# Designing a minibinder against phosphorylated carbohydrates phosphatase

The target is phosphorylated carbohydrates phosphatase, modelled with this sequence: MSAILFGSISTLADTSELQRTAFNDAFSQHGLDWSWSREDYRSMLGSNGGAQRIADYAETRGEDVDAAAVHATKSEKFRSLLSERGATARPGVAETVEAARASGTKLGFVTTTSAENVEAVLSALAPTVAREHFDVVISADDAPQGKPDPASYQVALERLGESADDCVAVEDNEGGVAAATAAGITVVAFPNENTADGTFTSATEKVESLDPARLESLTSARS

The starting design is a minibinder of 65 residues: SPFMTPKQRLRALLRTLYFRARQLRKQKHAVGGTGPRADAIEVQEQDTRRQQREAWARIAELEAQ

Predicted complex (target, then binder):
């Protein structure tokens, strides 16, 4: 295995607790007597977007709330929390990065988001997962087309000087799995709370935690 | 699972209801957001919100015990 390619911000980082804290802080600032427990917040992860989540919850309480204003406050508090507290690496991510560094396996971060978002997440994960750990970082400006198009992975392979056959991709959503598969890369599905319902039929396996030894074995089986 | 508590079942139901609310909003947008087709979808949205209210109320009762 010559490289491991991580396919999104949400593949590396779990921001759920920072997001929940930001919501509760915004509620307090707006004088709302709401406090979302971890379980409450997870119960609502099916909804689309934070402002809609606030509006839906207000309706269940019979309260008239400026959901857009509350969500703007939440977004500011989330950015502050991310900067001040950092972010938590998802299960097995830190171990995988450490194992790759110890073995000389190259690391890629292959995203379709902005360079600013990539930097914010890597800064928040540091020192556990940091910008300097990656041999290649692809953002929206680096590829002509976004996922599920393979372009971002093809650019990553070219810059790494590696063959698709020698790499493993880790992706948390169907579009990312499709992009890696179209680039000829073995892909492990690592869904998050929002993508857990996916079938991921093009992935070699679907996991809840990354295991560096298992990832290594996937390219050996192809070889 | 035989190990789900009543609260865990209600929270699993809430996850389903929030996903359904999202899908209904997408469907309403796809038919133009207004008109007879959108009105029919809105009836389902109202029923989904009613079920959300009931599930939250039941969780609150269980937490007060």
């Amino acid at each position: 295995m010559s490289a491991i390619l991580f396919g999104s911000i949400s593949t590396l980082a779990d921001t759920s607790e920072l997001q929940r804290t930001a919501f509760n802080d915004a509620f307090s600032q707006h004088g709302l007597d709401w406090s979302w427990s971890r379980e409450d917040y997870r119960s609502m992860l099916g909804s689309n977007g934070g402002a809609q989540r606030i509006a839906d919850y207000a309706e269940t309480r019979g309260e008239d709330v400026d959901a857009a204003a509350v969500h703007a406050t939440k977004s500011e508090k989330f950015r502050s929390l991310l900067s001040e507290r950092g972010a938590t690496a998802r299960p097995g991510v830190a171990e995988t990065v450490e194992a790759a560094r110890a073995s000389g396996t190259k690391l890629g971060f292959v995203t379709t988001t902005s360079a600013e978002n990539v930097e914010a997440v890597l800064s928040a994960l540091a020192p556990t997962v940091a910008r300097e750990h990656f041999d290649v970082v692809i953002s929206a400006d680096d590829a002509p087309q976004g996922k599920p198009d393979p372009a971002s992975y093809q650019v990553a392979l070219e810059r790494l000087g590696e063959s698709a056959d020698d790499c493993v991709a880790v992706e948390d959503n169907e579009g990312g799995v499709a992009a890696a598969t179209a680039a000829g890369i073995t892909v492990v599905a690592f869904p998050n709370e929002n993508t857990a319902d996916g079938t991921f039929t093009s992935a070699t396996e679907k996991v809840e935690s990354l295991d560096p030894a298992r990832l290594e074995s996937l390219t050996s089986a192809r070889s | 699972s035989p190990f789900m508590t009543p609260k865990q079942r209600l929270r699993a139901l809430l996850r389903t209801l929030y996903f359904r609310a999202r899908q209904l909003r997408k469907q309403k947008h796809a038919v133009g957001g207004t008109g007879p087709r959108a009105d029919a979808i809105e009836v389902q949205e109202q029923d989904t919100r009613r079920q959300q209210r009931e599930a939250w109320a039941r969780i609150a009762e269980l937490e007060a015990q």

The site is a largely helical patch of the target, rich in acidic side chains. From the binder's first helix, Arg11 and Arg25 form salt bridges with target Asp40 and Asp56, while Leu14, Arg15, Tyr18 and Arg22 lie along the target stretch from Ser43 to Asn48. From its second helix, Arg49 and Arg53 reach target Glu59, and Trp56 rests against target Asp40, Met44, Tyr57 and Thr60.

Every structure and ranking here comes from computation, and no affinity has been measured. Each mutant is made by swapping binder residues in the incumbent, the best design so far, and is judged against it.

1. What happens with F19S/R49Y? Binder Phe19, in the first helix, only grazes target Gly46, and binder Arg49 lies against target Glu59. Prediction: the mutant ranks lower, and the starting design stays. Its position on the target is uncertain, so no new contacts can be read. Losing a positive charge beside a glutamate is a plausible cost, though losing the phenylalanine ring may also matter.

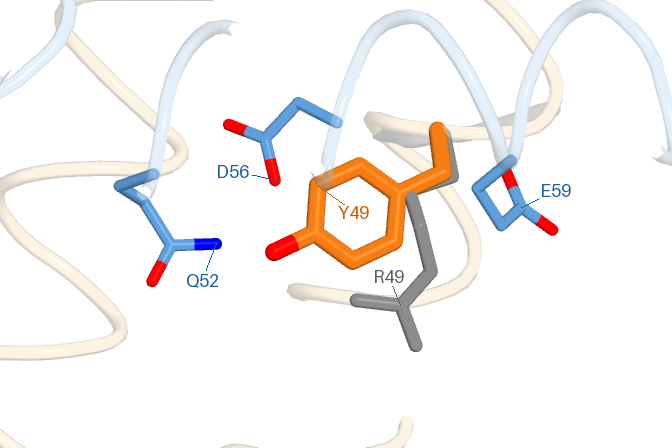
R49Y laid onto the earlier design's pose, with the old side chain gray, the new one orange and target Gln52, Asp56 and Glu59 blue. Each close-up shows one of several predicted models, with close polar atoms joined by dashes; the text goes by what most predictions agree on, which may be fewer bonds.

2. How does Y18W/R25T fare? Binder Tyr18 covers target Met44, Gly46 and Ser47, while binder Arg25 touches target Gln52 and pairs with Asp56. Prediction: it ranks lower, with no reliable placement. Threonine is short and neutral and cannot preserve a salt bridge, and tryptophan may be too bulky for the tyrosine's place. Either could account for the drop.

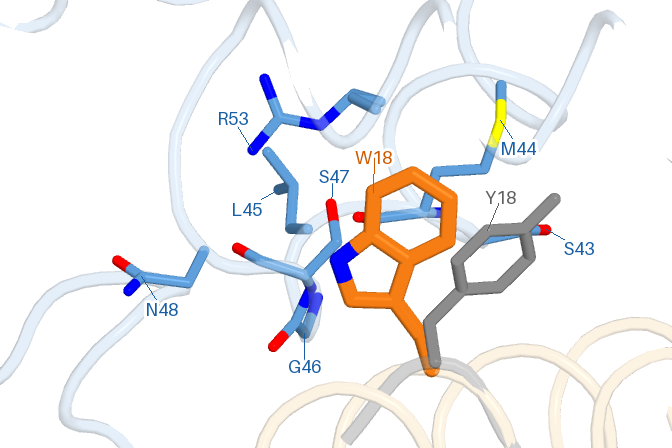
Y18W laid onto the earlier design's pose, beside the target stretch from Ser43 to Asn48.

3. What about K26A? Binder Lys26 sits toward the end of the first helix and makes no consistent contact with the target. Prediction: this mutant ranks higher and becomes the incumbent. Ala26 has no consistent partner here either, so contacts do not explain the gain. Alanine's strong preference for helices is one possible contribution.

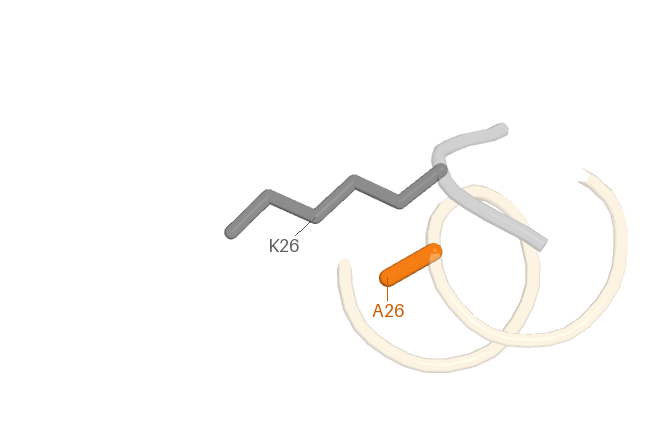
K26A on the binder, with no target residue near enough to be drawn.

4. With Ala26 carried forward, what does R11P do? Binder Arg11, early in the first helix, leans on target Glu39 and forms a salt bridge with Asp40. Prediction: the mutant ranks far lower, and its binding geometry is unresolved. Proline removes the charge and also lacks the backbone NH used in helical hydrogen bonds. The damage could therefore come from the lost ion pair, a distorted helix or both.

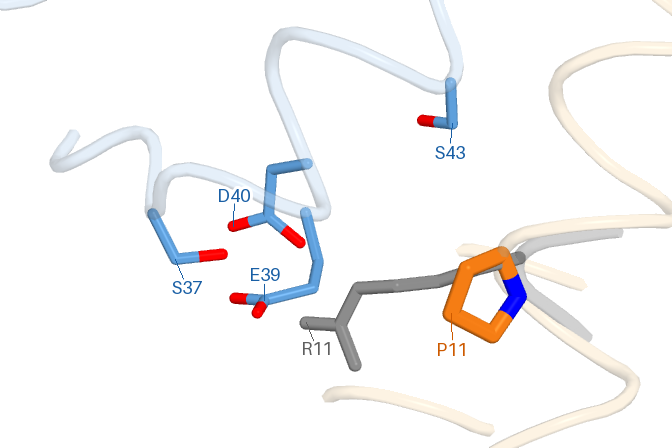
R11P laid onto the earlier design's pose, near target Ser37, Glu39, Asp40 and Ser43.

5. Where does R15M/Y18K land? In the incumbent, binder Arg15 meets target Ser43, and binder Tyr18, one helical turn along, rests on target Met44. Prediction: it ranks far lower, with no dependable fit to the target. An aromatic face is a good partner for methionine, and a flexible, charged lysine is probably a poor substitute. The simultaneous loss of Arg15 keeps us from blaming that swap alone.

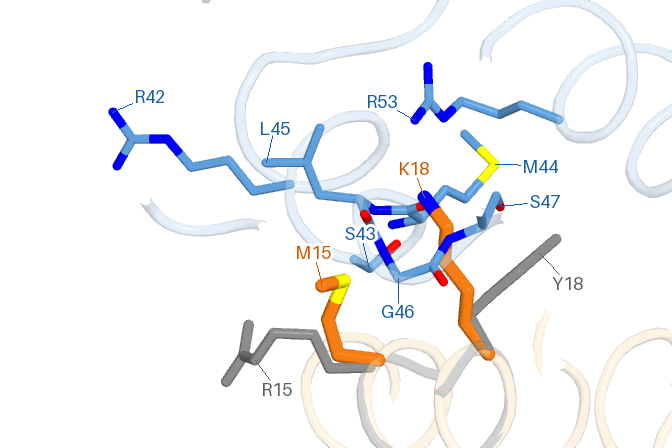
R15M/Y18K laid onto the earlier design's pose, along the target stretch from Arg42 to Ser47.

6. What if an arginine moves along the second helix, as in R49Q/Q52R? In the incumbent, binder Arg49 makes a salt bridge with target Glu59, and binder Gln52 just brushes target Thr60. Prediction: the result ranks far lower and cannot be placed with confidence. The binder's net charge is unchanged, which suggests that the location of a charge matters. An arginine at position 52 might also crowd the interface.

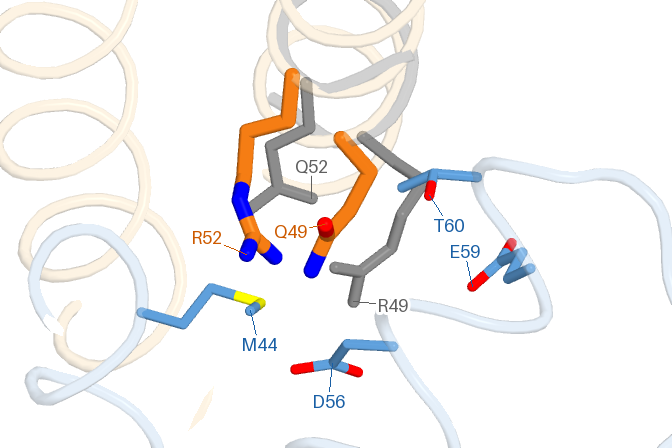
R49Q/Q52R laid onto the earlier design's pose, with target Met44, Asp56, Glu59 and Thr60.

7. What should we expect from R15D/F19N? Binder Arg15 contacts target Ser43, and binder Phe19 now sits against target Gly46. Prediction: a far lower rank, without a trustworthy arrangement of the two proteins. Aspartate reverses a charge facing a generally acidic site, which may cause repulsion. Asparagine also gives up the broad, flat ring that can lie against the exposed backbone of a glycine.

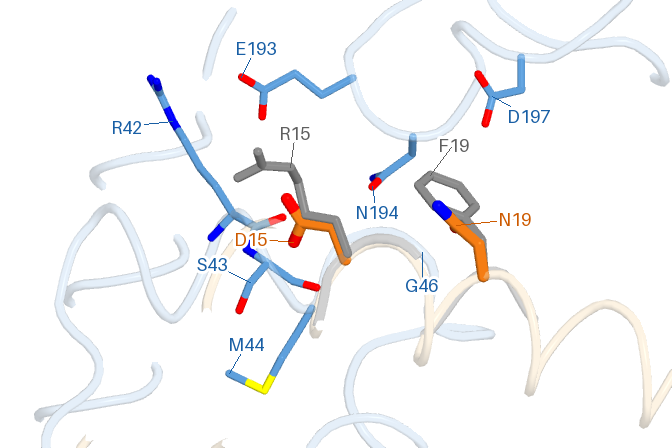
R15D/F19N laid onto the earlier design's pose, near target residues including Ser43, Gly46, Glu193 and Asp197.

8. How does R15A/R22L compare? Binder Arg15 touches target Ser43, while binder Arg22 donates a hydrogen bond to the backbone of target Gly46 and lies against Asn48. Prediction: the mutant ranks lower, and its contacts are uncertain. Neither new side chain carries a charge or can form a hydrogen bond, so the pair may suit this polar surface less well. The share due to each swap is unknown.

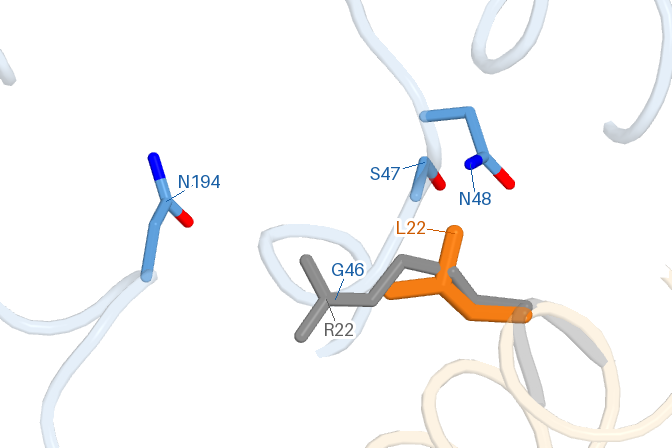
R22L laid onto the earlier design's pose, beside target Gly46, Ser47, Asn48 and Asn194.

9. What follows from F19Y/R53N, with one swap in each helix? Binder Phe19 rests on target Gly46, and binder Arg53, in the incumbent, rests on target Thr60. Prediction: this pair ranks far lower, and no clear binding mode emerges. The added hydroxyl may be awkward to bury, or asparagine may be too short to cover the surface that arginine reaches.

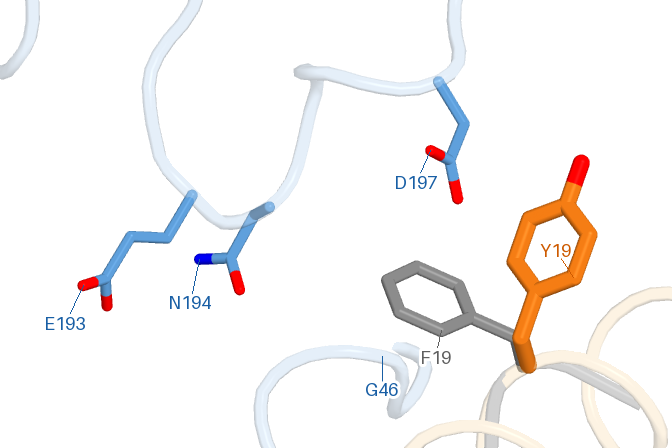
F19Y laid onto the earlier design's pose, with target Gly46, Glu193, Asn194 and Asp197.

10. What is the effect of R15D/W56Y? Binder Arg15 meets target Ser43, and binder Trp56 spans target Asp40, Met44, Tyr57 and Thr60. Prediction: it ranks far lower, leaving the placement in doubt. Tyrosine is aromatic but smaller than tryptophan, and probably covers this patch less fully. However, both mutants containing R15D fall a long way, so the charge reversal could explain much of the loss.

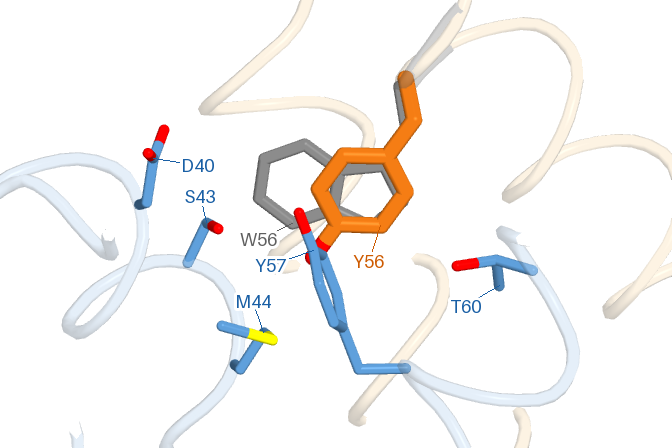
W56Y laid onto the earlier design's pose, among target Asp40, Ser43, Met44, Tyr57 and Thr60.

11. What happens when neighbouring rings become flexible chains in Y18Q/F19M? Binder Tyr18 lies on target Met44, and binder Phe19 on target Gly46. Prediction: the mutant ranks far lower, and its modelled interface is too uncertain to interpret. Rings offer rigid surfaces with little freedom to lose on binding, and glutamine and methionine probably cannot reproduce that fit together.

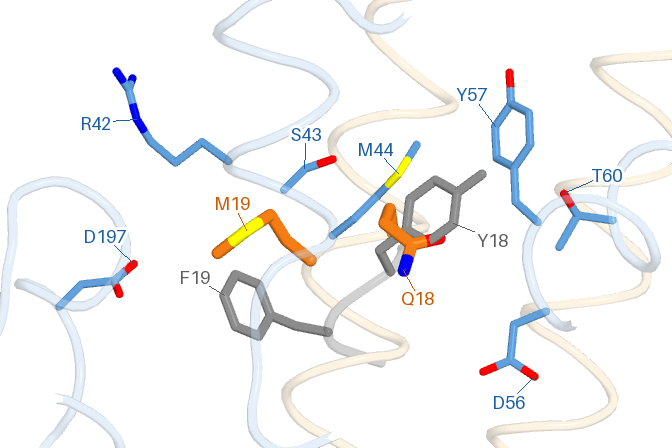
Y18Q/F19M, shown with target residues including Ser43, Met44, Tyr57 and Asp197.

12. What does R49A do on its own? Binder Arg49 lies alongside target Glu59 and pairs with its carboxylate. Prediction: it ranks lower, so the K26A design remains the incumbent. Ala49 makes only glancing contact with target Glu59 and Thr60, and the salt bridge is gone. Because nothing else is swapped, this is good reason to infer that a long, positive side chain is useful here.

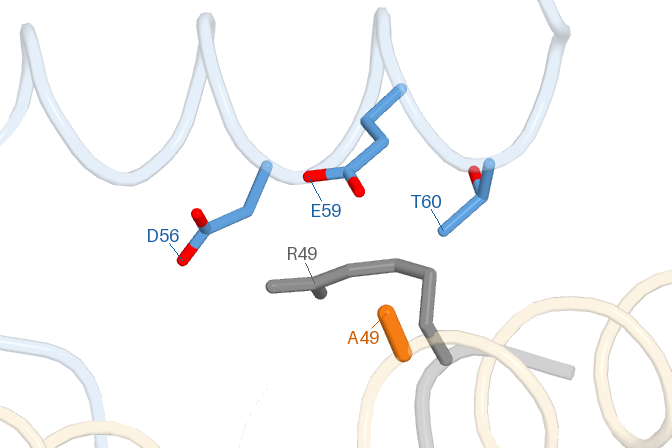
R49A beside target Asp56, Glu59 and Thr60.

13. And R53Y, one turn farther along the second helix? Binder Arg53 lies against target Thr60. Prediction: this single swap ranks far lower, with no convincing placement. That modest contact hardly explains so large a fall. A rigid ring may fit poorly, or the positive charge may matter near target Glu59, with which Arg53 pairs in the starting design. The charge explanation would also fit the mutant containing R53N.

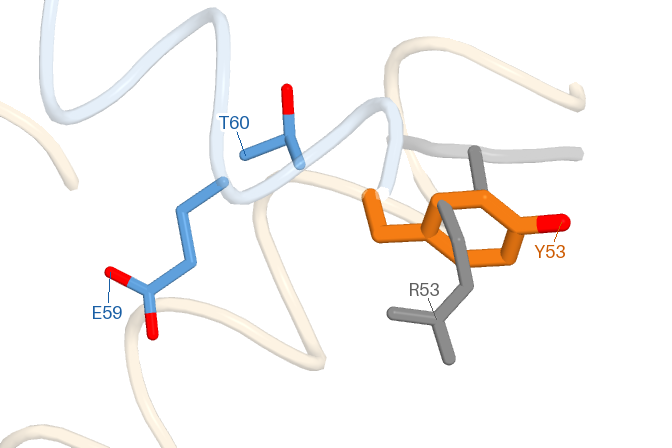
R53Y beside target Glu59 and Thr60.

14. Where does R22G/R49K stand? Binder Arg22 hydrogen-bonds to the backbone of target Gly46 and touches Asn48, and binder Arg49 pairs with target Glu59. Prediction: the mutant ranks far higher and takes over as the incumbent. Lys49 keeps the salt bridge, while Gly22 only skims target Pro148. Elsewhere, binder Arg11 gains a hydrogen bond to the backbone of target Glu39, and binder Phe19 gains contact with target Glu174 and Ala178. Removing the long side chain at position 22 may let the first helix settle against more of the target, which the bulkier leucine tried earlier might not allow. Neither swap is tested alone, so the credit belongs to the pair.

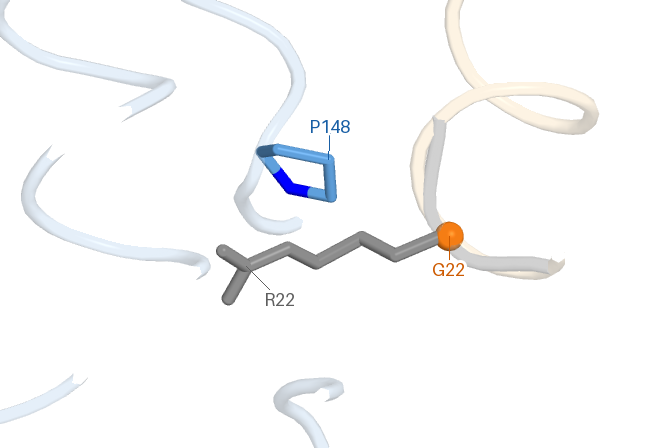
R22G near target Pro148, with the old binder laid onto the new pose.

15. With Gly22, Ala26 and Lys49 in place, what does Q23M/Q52M do? Binder Gln23 lightly touches target Pro148, and binder Gln52 just reaches target Asp56 and Thr60. Prediction: it ranks higher, and both swaps are kept. Met23 settles against target Pro148, Met52 only grazes target Thr60, and binder Tyr18 regains contact with target Ser47. A nonpolar side chain against the proline ring is a likely benefit, although its effect cannot be separated from that of Met52.

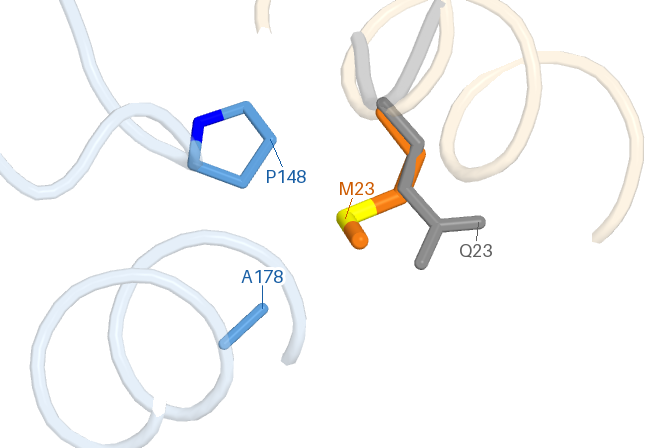
Q23M with target Pro148 and Ala178.

The best design overall carries R22G/Q23M/K26A/R49K/Q52M, ranks far higher than the start and has a confidently predicted interface.

Its sequence is: SPFMTPKQRLRALLRTLYFRAGMLRAQKHAVGGTGPRADAIEVQEQDTKRQMREAWARIAELEAQ

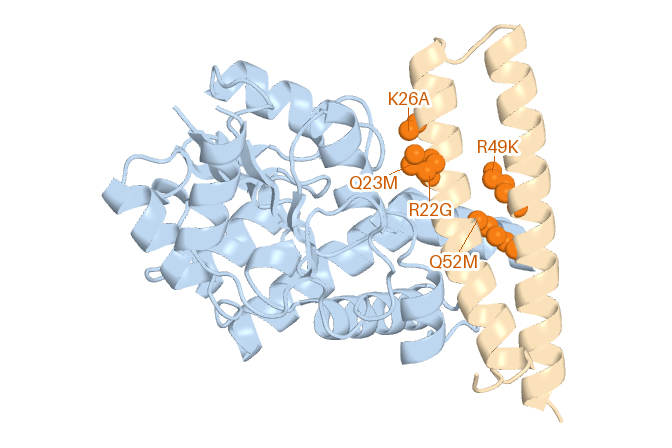
The whole final complex, with the target pale blue, the binder pale orange and the side chains that differ from the start as orange spheres.

What, then, does this target want from a binder? The predictions favor long, positive side chains opposite its acidic residues: binder Arg11 at target Asp40, Arg25 at target Asp56, and lysine or arginine at position 49 for target Glu59. They also favor keeping binder Arg53 against target Thr60, and binder Arg15, which in the final model reaches target Arg42, Ser43 and Asp197.

Between these charges, the favored designs keep their aromatic rings. Binder Tyr18 and Trp56 both contact target Met44, while binder Phe19 spans target Gly46, Glu174, Gly175 and Ala178. All three are swapped only in double mutants, so their individual importance is inferred. Toward the end of the first helix, the predictions favor small residues at binder positions 22 and 26 and a nonpolar one at 23. In the final model, Met23 and Ala26 meet target Pro148, and binder His29 hydrogen-bonds to target Asp149.

The swaps to avoid most clearly are proline at binder position 11, alanine at 49 and tyrosine at 53. With less certainty, the predictions also argue against an acidic residue at 15 and against trading the interface rings for smaller or more polar side chains.